Biochemist: How does a binder grip a surface that mixes small and branched hydrocarbon side chains with charges of both signs? That is the problem at this site on a LOG family protein, the target of our 67-residue minibinder.

Target: MGRVISVFGANAAVPGSADYEAARDLGRRLAKLGMVVQTGGYGGIMEAASRGAHEAGGHVIGVTCALFEESLALRANHWVQEEIKQPTLRARVVYLVEHCDGIVVMPGGIGTLSELALAWSFMQVGEIRRKPFIAVGGQWQRTLAAFVDANYVAARDLELLTLARTPAEAVRLLQQQLIQVPLTK

Starting binder: DDFDGFDDDINNPSSKRFAKVLKKWILVLVESSEGSISREEAEAFFKGDPTVKELLRLFKRVARNRR

Co-folded model of the target and the binder:
């Protein structure tokens, strides 16, 4: 089993859309490198990344939420091979940021923003270990441009997050960060 | 490590680290920005030792041209 990469993104992107196809390309590239694609297991970007990984012969994990399945009738997408069901949204998000070797954040809404912020905060305080943490695309670039204020965000906080333009760039950066020589104690 | 009263002196170690990340982020954006500055223009700007405030202003400008 290769390195596990959690991929976050919108649940509403449709096949053929730019964001969907970018996430599908991300999943394909990760799988071709022998990495395991892990998502929240549902539609949109999660589905696209799962699909791309599966099409490239990779292993796909979906970390689902029992509450969503009961209250919203959601089911894991067709490309999920291993389902890890969590009882609550809180447990699912914590699992996704903690039980992975790297994180790639695709375009998304409030749920994706919360995952980005949680991963960032957890790494800042040491709740989870530092790992490659990459945000892809113009949405996050504009969001960070509006959010970053030197009075409130420290340099050490910015250093935790990498920006990428495309899935290909994100995978290149991820690979570089994962294969660097371990830090000397 | 103390963020009260941010010091935007480029010689300040915290400001140097902040500027380093902003330069990386700006370079990511300029390769994809239409009608924005080129990578060469951004690097020329960096040689002038811009402050964190100047780098943030450039970052916001370049990011605004994104969809």

Structural biologist: Water must be displaced without leaving polar groups unpartnered. All the structures and binding changes we discuss are predictions, not measurements.

Biochemist: What does Phe18Tyr do in the binder's first helix?

Structural biologist: It ranks about level, so the starting design remains the template, our running best. Both rings lie against target Val148, Ala150, Ala154, Ala155 and Leu158. Tyrosine adds a hydrogen bond to the target's Val153 backbone, while binder Arg67 loses its backbone bond to target Arg142.

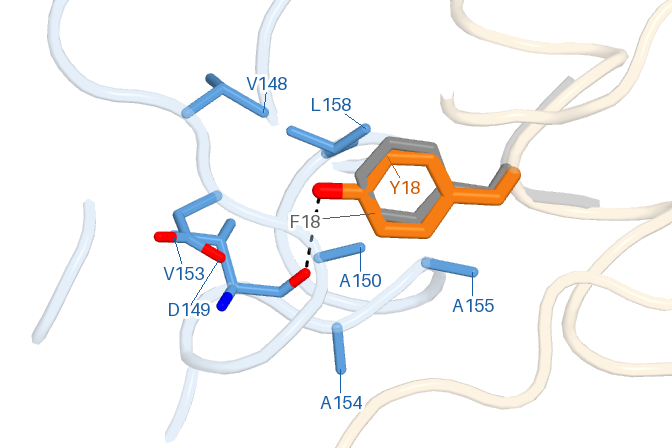
Phe18Tyr, with the old side chain gray, the new one orange, and target residues including Val148, Val153 and Leu158 blue. Each close-up shows one of several predicted models, with close polar atoms joined by dashes; a bond that most other predictions lack is treated as absent in the text.

Biochemist: And Arg17Lys, next door?

Structural biologist: It is predicted to impair binding. Arg17 forms a salt bridge with target Glu159. Lysine keeps the charge, so arginine's reach or forked tip may matter, but the variant cannot be placed reliably.

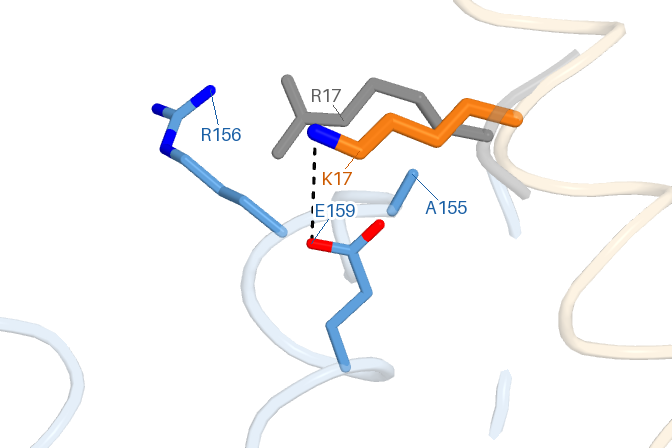
Arg17Lys beside target Ala155, Arg156 and Glu159.

Biochemist: What about Lys60Arg, in the third helix?

Structural biologist: The ranking hardly moves. Arginine keeps lysine's contact with target Ala145 and hydrogen-bonds to the backbones of Ala145 and Val148. Losses elsewhere may offset this, including binder Glu31's salt bridge to target Arg165.

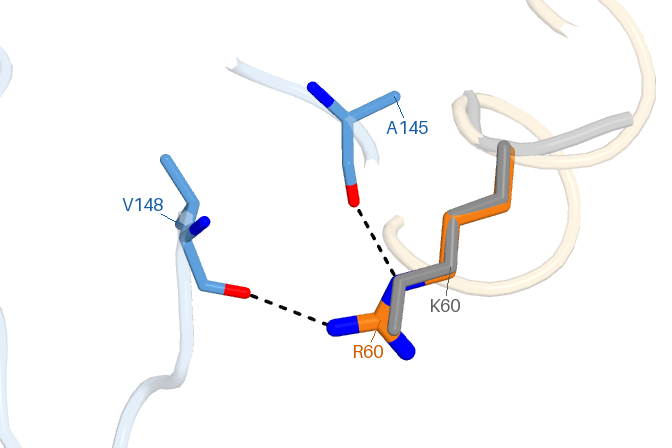
Lys60Arg with target Ala145 and Val148.

Biochemist: Suppose we combine Ser14Glu + Phe18Tyr + Trp25Tyr + Lys60Arg?

Structural biologist: That ranks better and becomes the template. In the first helix, Glu14 hydrogen-bonds to the backbone of target Ala155, which serine only grazes. Tyr25 retains tryptophan's contacts with target Leu144, Leu158 and Leu163, gives up Val148, and bonds to the Leu158 and Leu161 backbones. Tyr18 and Arg60 bond as before. Since each is neutral alone, Glu14 or Tyr25 may be responsible, but so may the combination.

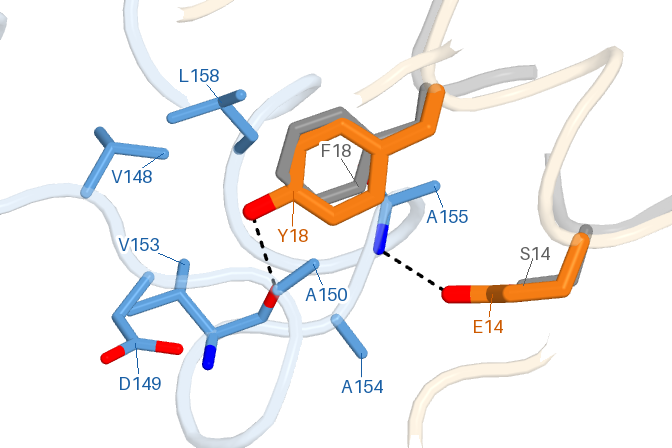
Phe18Tyr and Ser14Glu near target Val153, Ala155 and Leu158.

Biochemist: How does Glu14Asp + Leu22Pro + Tyr25Leu + Leu29Ile fare?

Structural biologist: It ranks far worse, with no dependable placement on the target. Proline may disrupt the first helix, which carries all these replacements, and leucine lacks Tyr25's bonding hydroxyl. The individual effects cannot be separated.

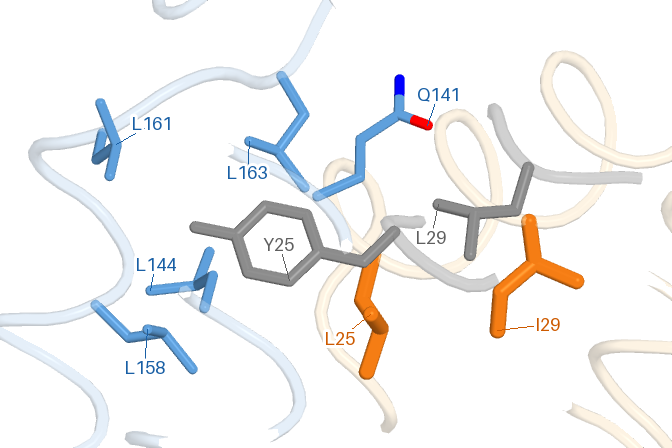
Tyr25Leu and Leu29Ile overlaid on the template's pose, with target Gln141, Leu144, Leu158 and Leu163.

Biochemist: What happens with Arg66Val, in the binder's tail?

Structural biologist: This is expected to be a much stronger binder and is the new template. Arginine's hydrogen bond to target Gln141 gives way to valine nestling against Gly138, Gln141 and Arg142, while the backbone bond to Arg142 survives. Binder Ser32 now bonds to Gln141, and Arg67 regains its backbone bond. A compact, uncharged group plausibly fits better beside the target's positive Arg142.

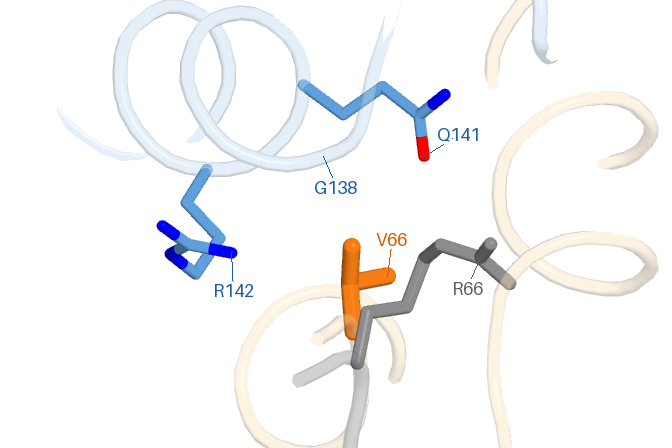
Arg66Val with target Gly138, Gln141 and Arg142.

Biochemist: And Phe6Met + Leu22Gly + Phe59Trp + Ala63Ile?

Structural biologist: It underperforms badly in silico, and its binding geometry is uncertain. In the template, Phe6 touches target Ala150, and Phe59 rests on Leu144 and Ala145. Glycine might loosen the first helix, or the bulkier third-helix residues might crowd the interface.

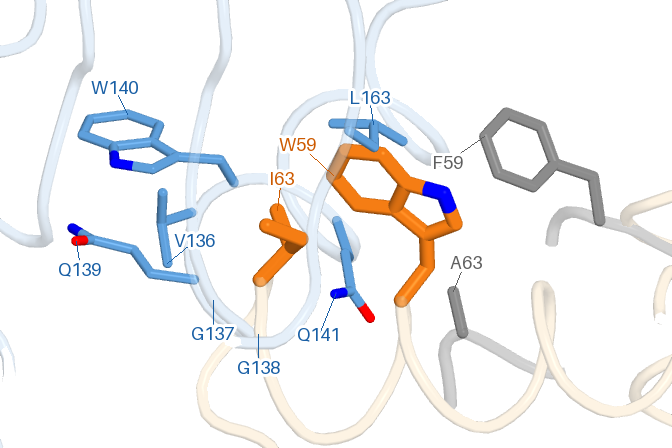
Phe59Trp and Ala63Ile superimposed on the template's pose, with target Gly138, Trp140, Gln141 and Leu163.

Biochemist: Where does Phe3Val + Arg17Glu + Tyr25Ile + Phe59Ile land?

Structural biologist: It ranks worse. Glu17 replaces the salt bridge with a negative charge near target Glu159. Ile25 loses tyrosine's hydrogen bonds and most of its packing, and Ile59 no longer reaches target Leu144. Any of these could outweigh the new contacts at the binder's amino terminus.

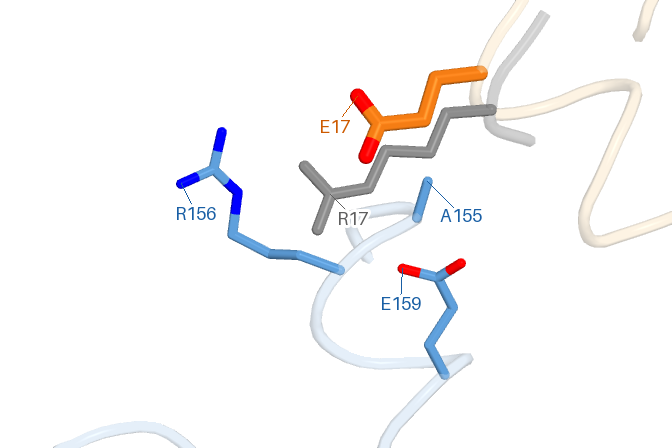
Arg17Glu alongside target Ala155, Arg156 and Glu159.

Biochemist: What about Arg60Gln alone?

Structural biologist: Predicted binding is essentially unchanged, and Arg60 stays. Glutamine only brushes target Ala145 and Val148, losing the bond to the Val148 backbone, which suggests that bond adds little overall.

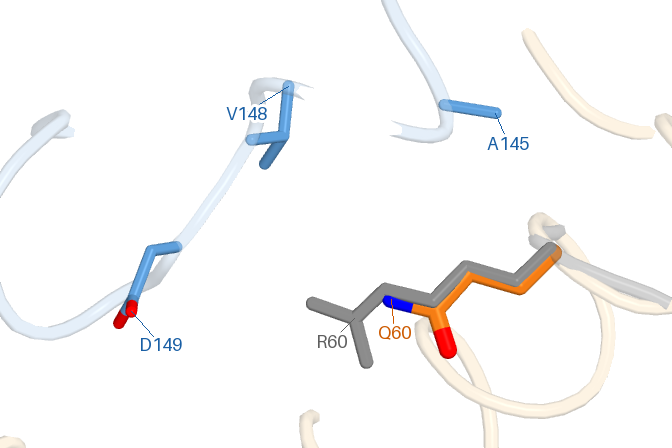
Arg60Gln near target Ala145, Val148 and Asp149.

Biochemist: How about Phe6Leu + Tyr18Glu + Val21Met + Val28Glu?

Structural biologist: That set is expected to hurt greatly. No trustworthy pose emerges, but the template's Tyr18 covers a largely nonpolar patch and its Val28 meets target Leu163. Burying carboxylates there would probably be costly.

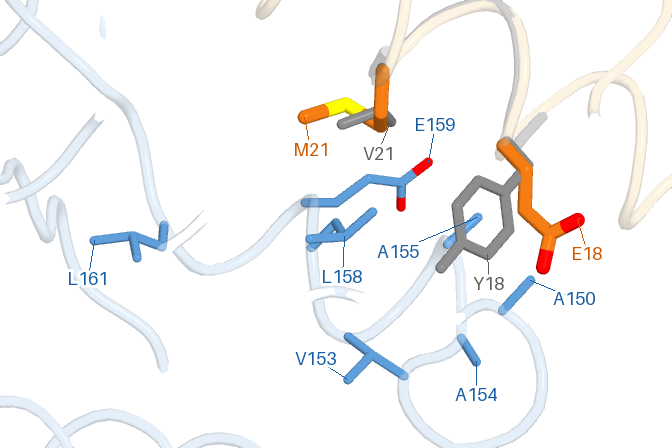
Tyr18Glu and Val21Met with target Val153, Leu158 and Glu159.

Biochemist: And Leu29Ala, in the first helix?

Structural biologist: It outperforms the template in silico and takes its place. Leucine leans on target Gln141, whereas alanine scarcely reaches it. Binder Val28 gains contact with Gln141 and Ala164, and Glu14 with Ala155, although Arg17 loses some packing. The smaller side chain may let the helix settle more comfortably.

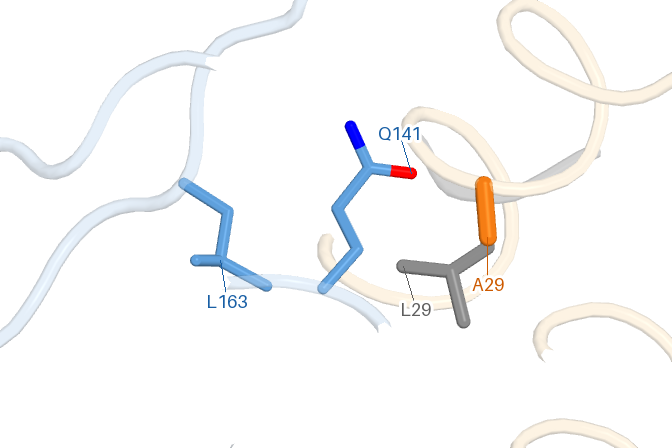
Leu29Ala beside target Gln141 and Leu163.

Biochemist: What comes of Phe59Trp + Arg60Val + Val66Asp + Arg67Trp?

Structural biologist: A weaker binder is expected. Trp59 adds contact with target Val148, but Val60 and Trp67 lose the arginines' hydrogen bonds, and Asp66 has no stable hold on the target. Losing Val66's packing and backbone bond is one plausible cause.

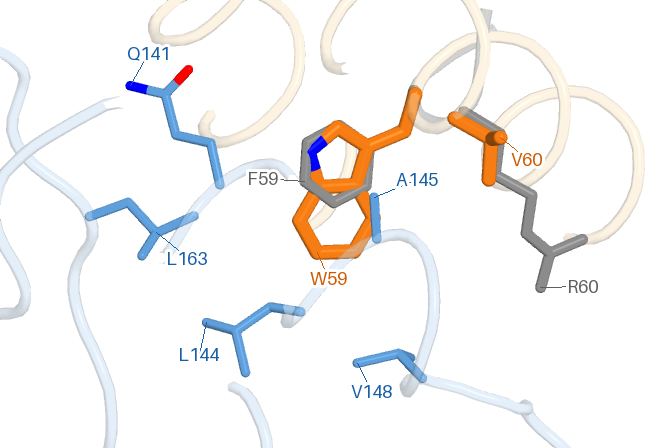
Phe59Trp and Arg60Val with target Leu144, Ala145 and Val148.

Biochemist: And Gly5Trp + Phe6Ile + Arg17Tyr + Val66Thr?

Structural biologist: It is predicted to impair binding severely, and the pose is too uncertain to interpret. Tyrosine cannot reproduce Arg17's salt bridge to target Glu159, and threonine puts a hydroxyl where valine packs. The changes in the opening loop could also contribute.

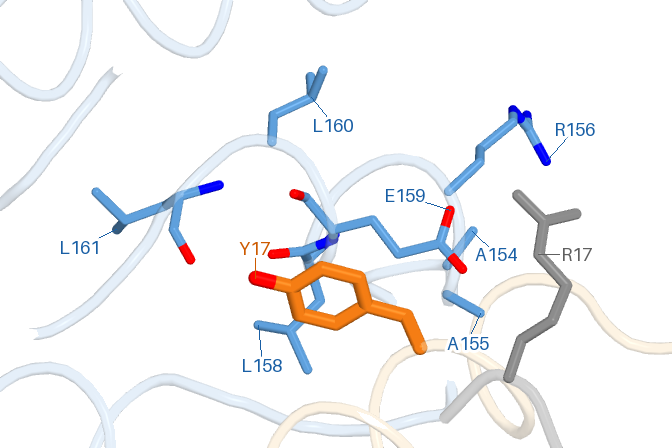
Arg17Tyr overlaid on the template's pose, with target Ala155, Arg156 and Glu159.

Biochemist: What does Phe6Asn do in that loop?

Structural biologist: It ranks about the same, so the template keeps Phe6. The ring's contact with target Ala150 disappears, and asparagine makes no lasting substitute, so that contact seems dispensable.

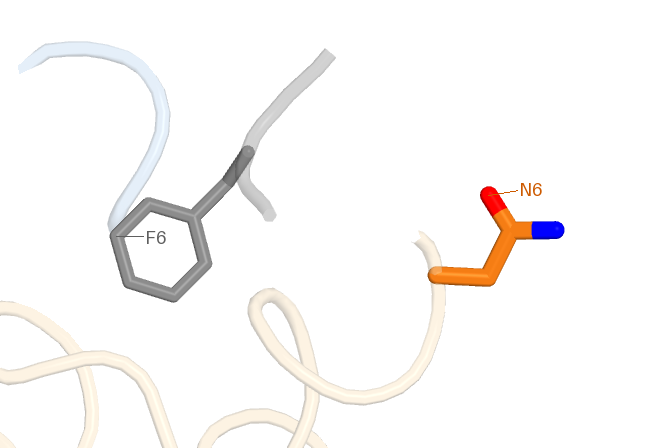
Phe6Asn with the old binder laid onto the new pose and no target residue close enough to draw.

Biochemist: And Leu56Ile, in the third helix?

Structural biologist: No real change is predicted, and Leu56 stays. Both isomers sit against target Val148, which apparently accepts either branching pattern.

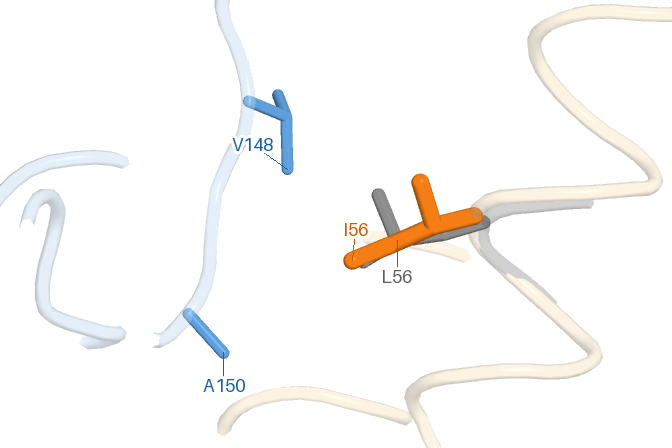
Leu56Ile near target Val148 and Ala150.

Biochemist: Which design ranks best overall?

Structural biologist: The one carrying Ser14Glu + Phe18Tyr + Trp25Tyr + Leu29Ala + Lys60Arg + Arg66Val, which is expected to be a far stronger binder than the starting design.

Its sequence: DDFDGFDDDINNPESKRYAKVLKKYILVAVESSEGSISREEAEAFFKGDPTVKELLRLFRRVARNVR

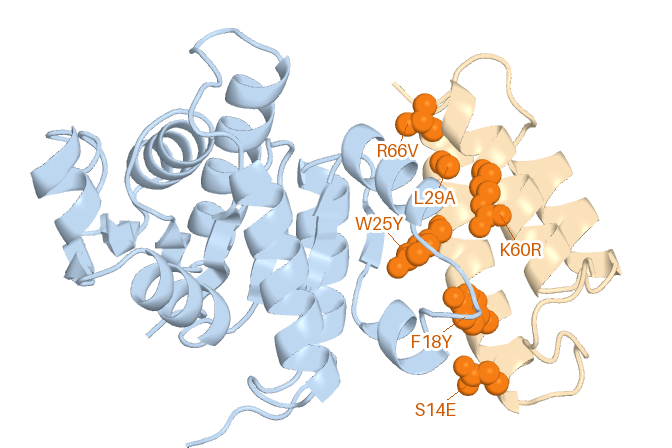
The final complex, with the target pale blue, the binder pale orange, and side chains that differ from the start as orange spheres.

Biochemist: So what does this target want from a binder?

Structural biologist: The predictions favor a first helix that lays Tyr18, Val21, Tyr25 and Val28 across the nonpolar surface around target Val148, Leu158 and Leu163, supported by Phe59 and an aliphatic residue at binder position 56. The tyrosines and Glu14 also bond to the target's backbone, though their benefit appears only in a combined variant. Single replacements give the clearest preferences: arginine at 17 facing target Glu159, small alanine at 29, and above all compact, nonpolar valine at 66. Binder positions 6 and 60 are more forgiving.

The combined variants argue, less directly, against proline or glycine within the first helix, acidic residues at 17, 18, 28 or 66, and aliphatic replacements for the ring at 25.